# Side-chain edits in a minibinder against RNA 2',3'-cyclic phosphodiesterase

A phenylalanine on a β-strand, set in a surface rich in arginines, marks this site on the RNA 2',3'-cyclic phosphodiesterase from Actinomycetes. A helical minibinder of 92 residues was edited against it, one position at a time. All structures and outcomes here were computed, and none was tested experimentally.

Target sequence: MRLFAAVTPSATALRHLAEHVRPVKDTGLRWSDAANWHVTVAFYGEVDDKKVPDLTARVARAAGRSRPMTLRLSGSGRFGAAVLWIGVHGDVEPLRRLAASAVAAGRRVGIERDPPRRFRPHVTVARSKGQSDLRPYVASLDTYDGPPWLATHLTLVRSHLGGSHRQQAVHEPLENFPLGPGSSPA

Starting binder sequence: GMSLSEKITEALNELQALLQALKDVERPEDADALIWDAFEAILFLEENADDMSPAQRARFEEQKRLFKEYVRNVNRRYAEELRRDRRRDGGQ

Here is the predicted structure of the unmutated complex.
């Protein structure tokens, strides 16, 4: 199954962003559902089903070694002409450490990915239909400044096709792990 | 609405935008999101491969070849950055 680990913004933060995205939405892009908005911290790709229990246990431990963190959705950007996203600010260094731990959990079950040297957390809100200019959308959302929210859980998510004619994946939460007290001070 | 052939063409166009973004990615750490999205687009197109025209299929096969090439190039760039960082950090 195809898996990733993510942190989900609070319901209040998601509603606040959804209210500001709504007037920008049009048929020019493929917009992600607000219920699926998330901050990815690790991509596992295709994982053999027999490895999923071990990966799950290791992701749970990674979550338990991180403290809850205060984050904020703010600003916008794009990856080329393909992806429109909202920025993540606040406790980004703790979030980067959580991402590195989640990537290491994958490595321990045989998923070969190096942790990113610089972690760029973001929330994807839309994708290009192939001929879209993302610059006006970035400009419309660039001043967005959302409320602070407390990240309290790490979620292991399955990505799969919802049907033969769908052009975006369905995201199914498999497990939701509380963040806990971090490691002892060095 | 759109015919299936038109939906396949739209998905091929979306994959082209993702591949171009991946080719031009400024920071290797941004590539993982692009790789994930490109791979999801490829899975959708594979599920509909039997409904492709010969021209659509040829385009899709070339895009899959480019995806493998661009992923390899990004991984090479990332490995080179890690080696440079170890030399700077390990200069003793």
């Amino acid at each position: 199954m195809r898996l990733f680990a993510a942190v989900t913004p609070s319901a209040t933060a998601l509603r606040h962003l959804a209210e500001h995205v709504r007037p920008v939405k049009d048929t020019g892009l493929r917009w992600s559902d607000a219920a699926n908005w998330h901050v990815t911290v690790a991509f596992y790709g295709e994982v053999d089903d027999k490895k999923v229990p071990d990966l799950t246990a290791r992701v749970a431990r990674a979550a338990g070694r991180s403290r809850p963190m205060t984050l904020r959705l703010s600003g916008s950007g794009r990856f080329g002409a393909a992806v429109l996203w909202i920025g993540v600010h606040g406790d980004v260094e703790p979030l980067r450490r959580l991402a590195a731990s989640a990537v290491a959990a994958g490595r321990r079950v045989g998923i070969e990915r190096d942790p990113p040297r610089r972690f760029r957390p973001h929330v994807t809100v839309a994708r290009s239909k192939g001929q879209s200019d993302l610059r006006p959308y970035v400009a419309s959302l660039d001043t967005y400044d959302g409320p602070p929210w407390l990240a309290t859980h790490l979620t292991l998510v399955r990505s799969h096709l919802g049907g033969s004619h769908r052009q975006q994946a369905v995201h199914e939460p498999l497990e939701n792990f509380p963040l806990g007290p971090g490691s002892s001070p060095a | 609405g759109m015919s299936l052939s038109e939906k396949i063409t739209e998905a091929l166009n979306e994959l082209q935008a993702l591949l171009q973004a991946l080719k031009d990615v400024e920071r290797p750490e941004d590539a993982d999101a692009l790789i994930w999205d490109a791979f999801e687009a490829i899975l959708f197109l594979e599920e509909n491969a039997d409904d492709m025209s010969p021209a659509q299929r040829a385009r899709f096969e070339e895009q899959k070849r480019l995806f493998k090439e661009y992923v390899r190039n990004v991984n090479r760039r990332y490995a080179e950055e890690l080696r440079r960082d170890r030399r700077r950090d390990g200069g003793q």

## Design 1: A21S

Carrying A21S, the binder was predicted to bind far worse than the starting design. The alanine, in helix 1, had lightly touched target F79, G80 and A82, whereas the serine variant could not be placed reliably. A hydroxyl may be poorly accommodated against this largely nonpolar patch, and alanine was kept.

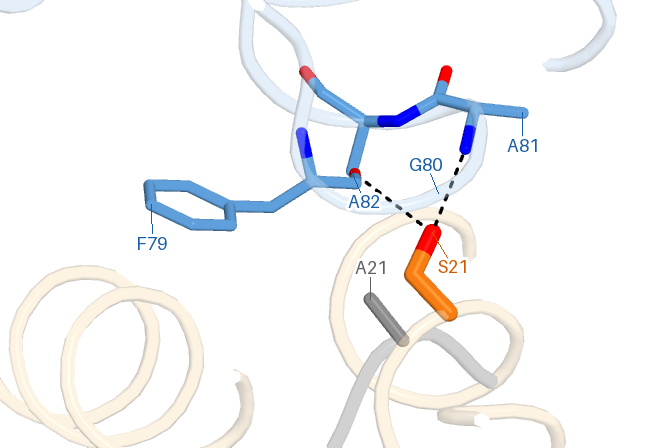
A21S beside target F79, G80, A81 and A82, with the old side chain gray, the new one orange and target residues blue. Dashes in these pictures mark polar contacts in a single prediction; the text counts only contacts that most of the models share.

## Design 2: D32P

The D32P variant's predicted grip on the target was far tighter than before. Both side chains lay against target F43 from early in helix 2, but proline probably suited the aromatic ring better than a charged carboxylate. Elsewhere, binder E14 gained a salt bridge to target R166, while binder E29 and W36 reached target F119 and G45, respectively. The edit was carried forward.

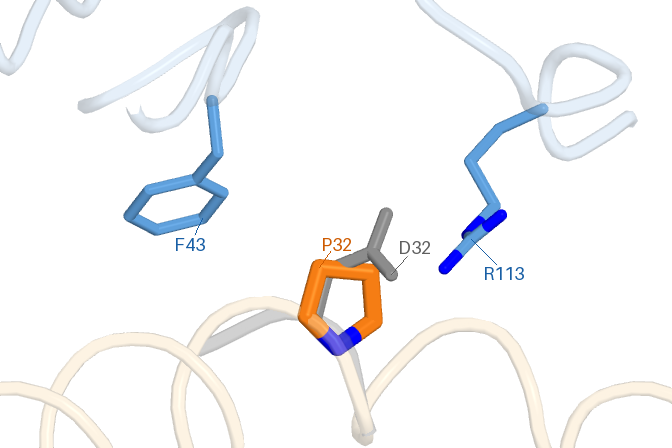
D32P with target F43 and R113.

## Design 3: W36M

With W36M, the modelled complex was likely looser than with the best design so far. From helix 2, the tryptophan had spanned target R2, L3, F4, F43, G45 and S159. Methionine reached only target T40 and F43, and binder P32 and A33 lost contact with F43. A thin, flexible chain apparently could not replace the broad ring, despite new contacts from binder F39 and E40. Tryptophan stayed.

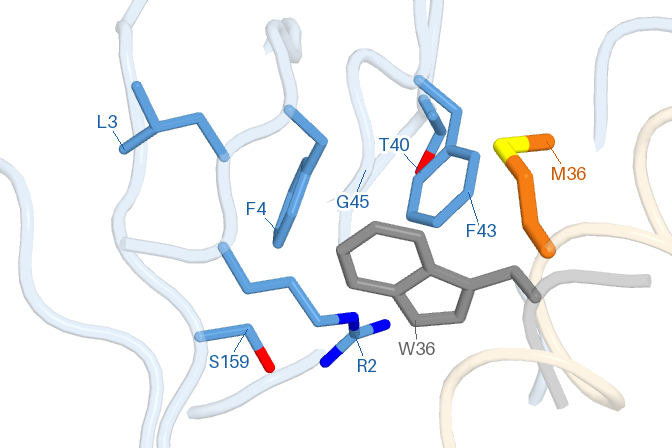
W36M among target R2, L3, F4, T40, F43, G45 and S159.

## Design 4: P28L

Given P28L, binding was expected to diminish. The proline, at the start of helix 2, had no persistent target contact, and leucine only brushed target P116. Binder E29 and E40 gained polar contacts, but binder A33 lost target F43, and binder W36 lost target L3 and G45. Proline, which was retained, may help by setting the position of the helix.

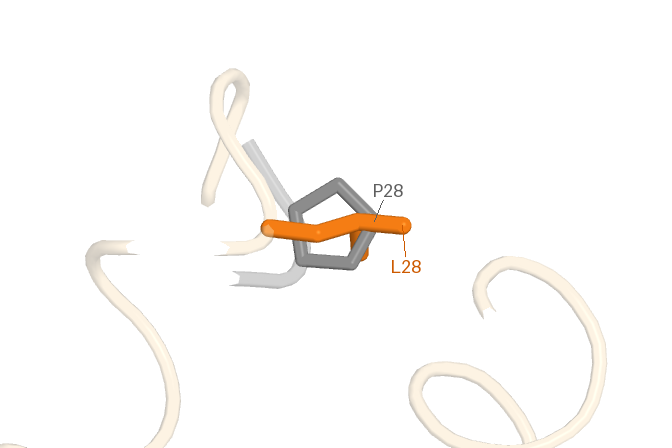
P28L with the old binder laid onto the new pose, and no target residue near enough to draw.

## Design 5: E10D

Carrying E10D, the binder was predicted to bind worse than the best design so far. The helix 1 glutamate had just reached target K129 and R166, whereas aspartate made no lasting contact. Binder E14 also lost target K129, and binder P32 and A33 lost target F43. Since the charge was preserved, shorter reach was the probable cause. The edit was dropped.

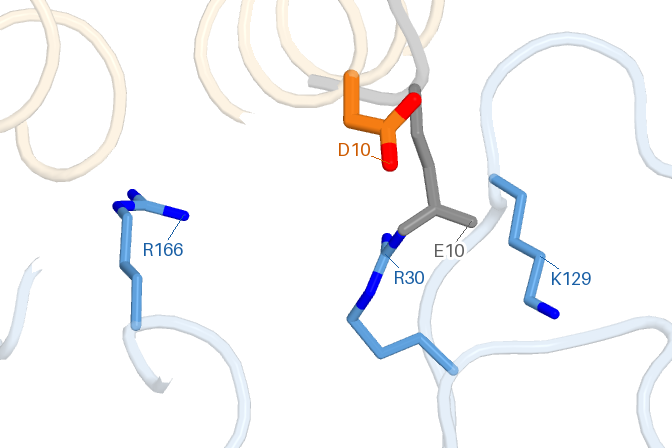
E10D with target R30, K129 and R166.

## Design 6: L4T

The L4T variant's computed grip was about as tight as before. Neither residue, near the start of helix 1, engaged the target consistently, so a smaller, more polar side chain presumably had little to disturb. Leucine remained.

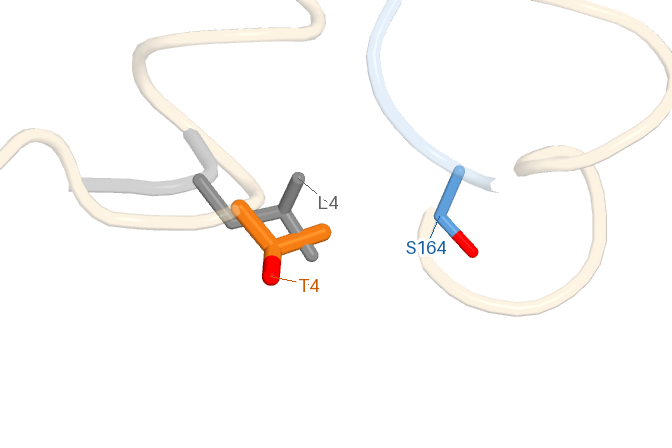
L4T with target S164.

## Design 7: D30E

With D30E, the predicted complex was likely far looser than with the best design so far. The helix 2 aspartate had rested against target F79 and formed a salt bridge with target R120. The glutamate variant gave no dependable binding arrangement, suggesting that the extra methylene did not fit the spacing there. Aspartate was kept.

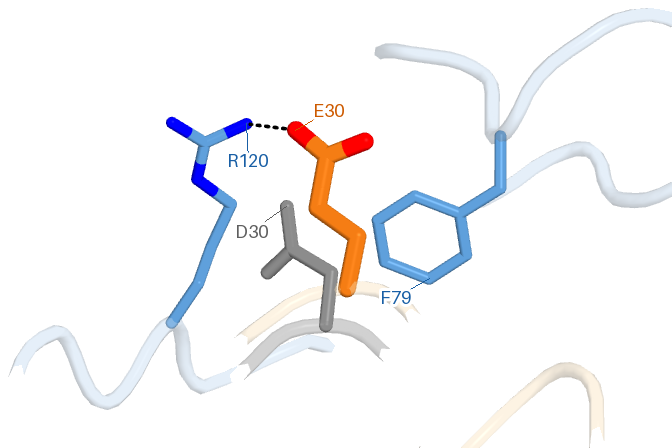
D30E beside target F79 and R120.

## Design 8: E10R

Given E10R, binding was expected to be greatly diminished. Arginine reversed the charge of a residue that had grazed target K129 and R166, and the binder's placement became uncertain. Repulsion from these basic residues was a plausible cause. Together with E10D, this suggested that both negative charge and length mattered, and glutamate stayed.

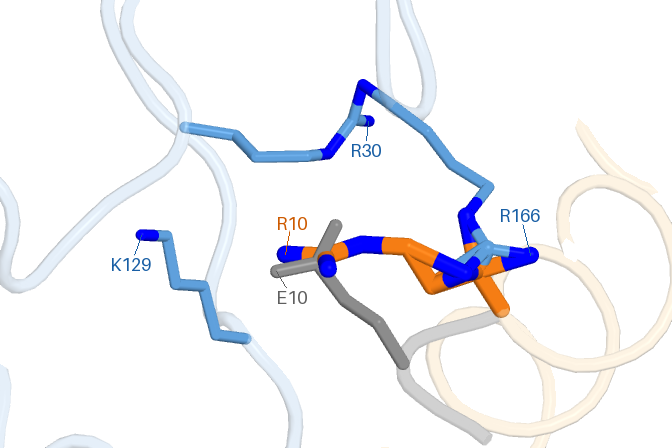
E10R with target R30, K129 and R166.

## Design 9: F39E

Carrying F39E, the binder was predicted to bind better than the best design so far. The helix 2 phenylalanine had only skimmed target R2, whereas glutamate formed salt bridges with target R2 and R113. An acid probably made better use of these arginines than a loosely engaged ring. Binder E14 also gained contact with target R30, while binder Y78 lost a hydrogen bond to the backbone of target P115. The edit was carried forward, making D32P+F39E the best design so far.

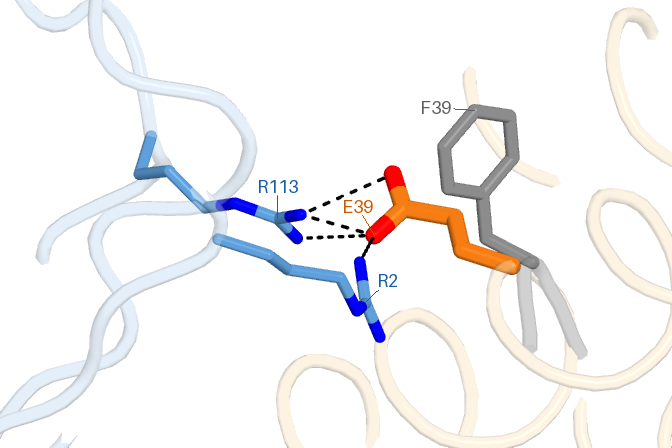
F39E with target R2 and R113.

## Design 10: E14Q

The E14Q variant's predicted grip was neither clearly tighter nor looser than before. The helix 1 glutamate had lain against target R30 and K129, with a salt bridge to R30. Glutamine instead lightly touched target R30, R127 through G130, and Q167, while binder K7 gained hydrogen bonds to target H165 and Q167. These contacts may have offset the lost charge pair. The edit was not adopted.

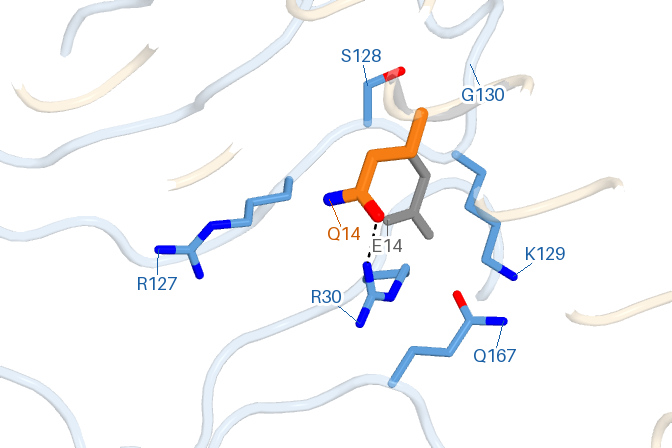
E14Q among target R30, R127, S128, K129, G130 and Q167.

## Design 11: K7L

With K7L, the modelled complex was likely about as tight as with the best design so far. Lysine and leucine both leaned on target H165 from helix 1, suggesting that this contact did not require a charge. Lysine was retained.

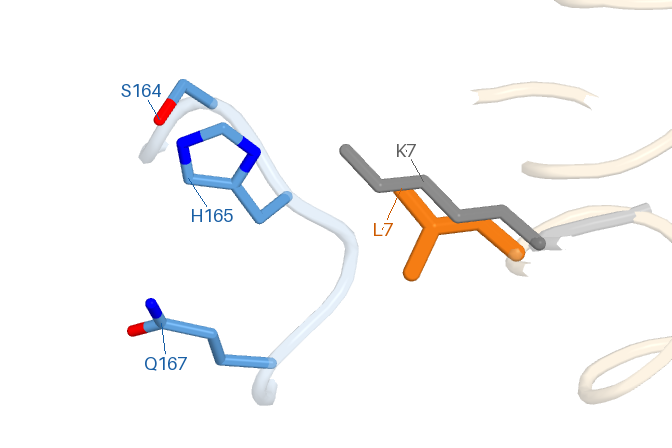
K7L with target S164, H165 and Q167.

## Design 12: N13E

Given N13E, binding was expected to be essentially unaltered. The helix 1 asparagine had brushed target K129 and G130, and glutamate added only a glancing contact with target Q131. No salt bridge to K129 formed, which may explain why the added charge brought no benefit. Asparagine stayed.

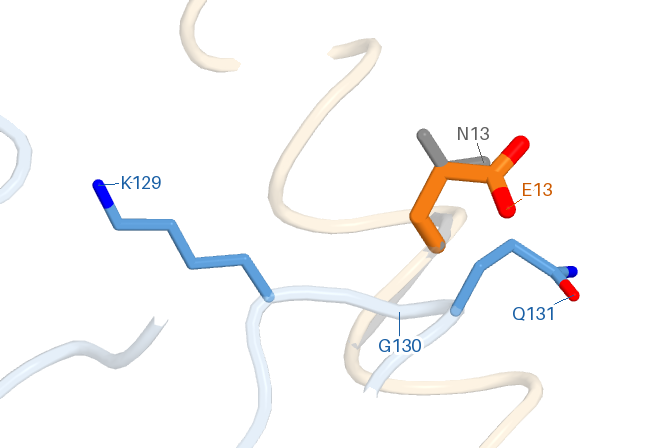
N13E beside target K129, G130 and Q131.

## Design 13: F44W

Carrying F44W, the binder was predicted to bind much like the best design so far. The helix 2 phenylalanine had rested on target loop residues G163 and S164. Tryptophan kept the S164 contact and hydrogen-bonded to the G163 backbone. Meanwhile, binder Y78 traded target D114 for R117, and binder R27 lost target R120. Gains and losses apparently balanced, and phenylalanine was kept.

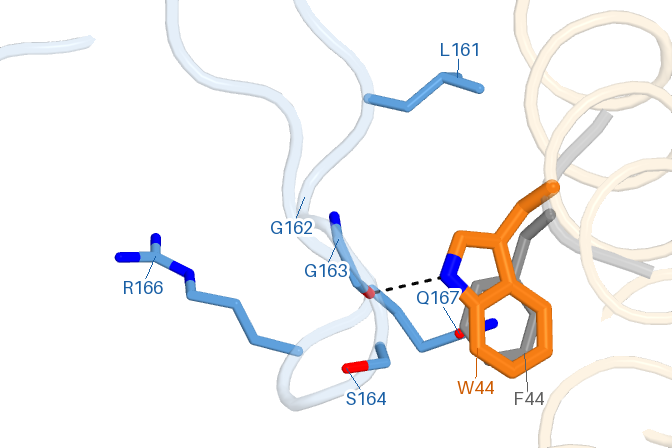
F44W with target L161, G162, G163, S164, R166 and Q167.

## Design 14: W36K

The W36K variant's predicted grip was far looser than before. Lysine preserved the backbone hydrogen bond to target R2 and the contact with target F43, but gave up the rest of the tryptophan's packing. It also brought a positive charge near target R127, and binder P32 lost F43. As with methionine, the missing ring probably mattered, with repulsion a likely further cost. The edit was dropped.

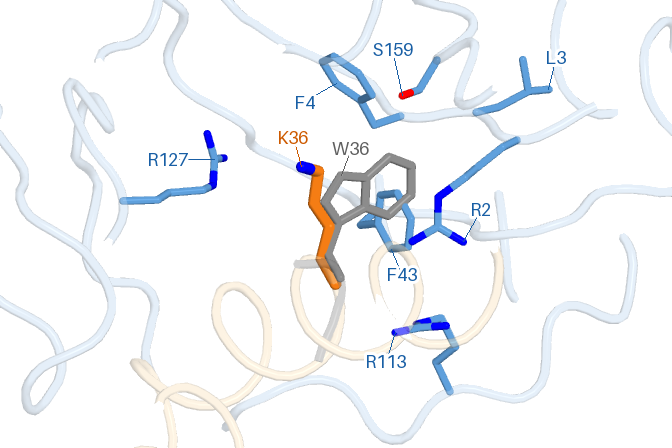
W36K among target R2, L3, F4, F43, R113, R127 and S159.

## Design 15: L4H

With L4H, the computed complex was likely no different in strength from the best design so far. In that design the leucine touched target S164, whereas histidine had no regular partner. As with threonine, the result suggested that this end of helix 1 contributed little. Leucine remained.

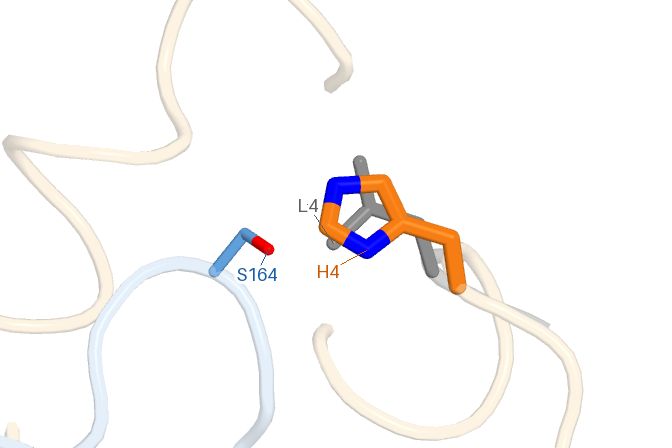
L4H with target S164.

## Design 16: K7A

Given K7A, binding was expected to stay about the same. Alanine still met target H165, as lysine and leucine had, and binder E47 gained contact with target L161. The long side chain therefore appeared dispensable, although the edit was not adopted.

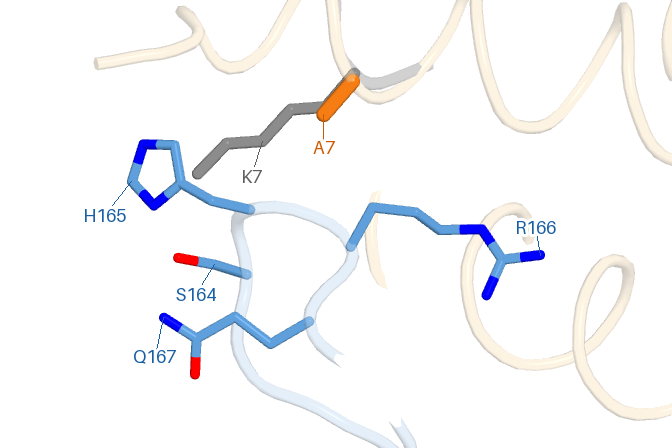
K7A with target S164, H165, R166 and Q167.

## The best design and what the predictions favor

The best design overall was D32P+F39E, which had a confidently modelled interface and was predicted to bind far better than the start.

Final binder sequence: GMSLSEKITEALNELQALLQALKDVERPEDAPALIWDAEEAILFLEENADDMSPAQRARFEEQKRLFKEYVRNVNRRYAEELRRDRRRDGGQ

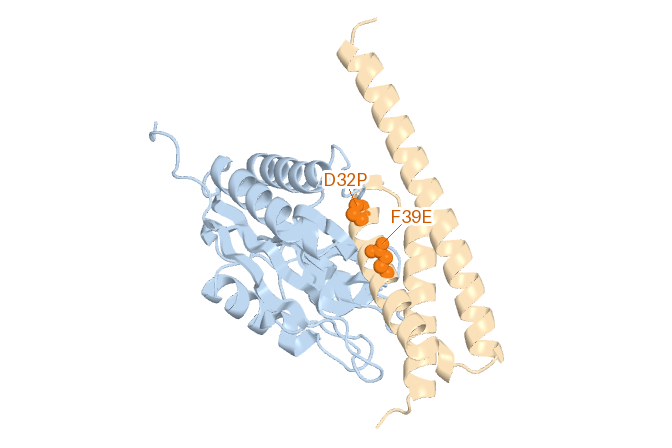
The final complex, with the target pale blue, the binder pale orange and the D32P+F39E side chains as orange spheres.

The predictions favor an interface centered on binder helix 2. A broad aromatic side chain, W36, covers the target strands around F4 and F43, with nonpolar P32 and A33 also against F43. Around this core, binder acids pair with target arginines: D30 with R120, E39 with R2 and R113, and the unedited D37 with R127. Their placement appears to matter as much as their charge, since aspartate was preferred at binder position 30 and glutamate at position 10, while an extra acid at position 13 made no clear difference.

The predictions also favor keeping binder A21 and P28, despite their sparse contacts, whereas binder positions 4, 7, 13, 14 and 44 tolerated the replacements tried. They argue against removing the ring at position 36, changing acid length at positions 10 and 30, and placing positive charge at position 10 or 36, where it would face the target's own basic residues.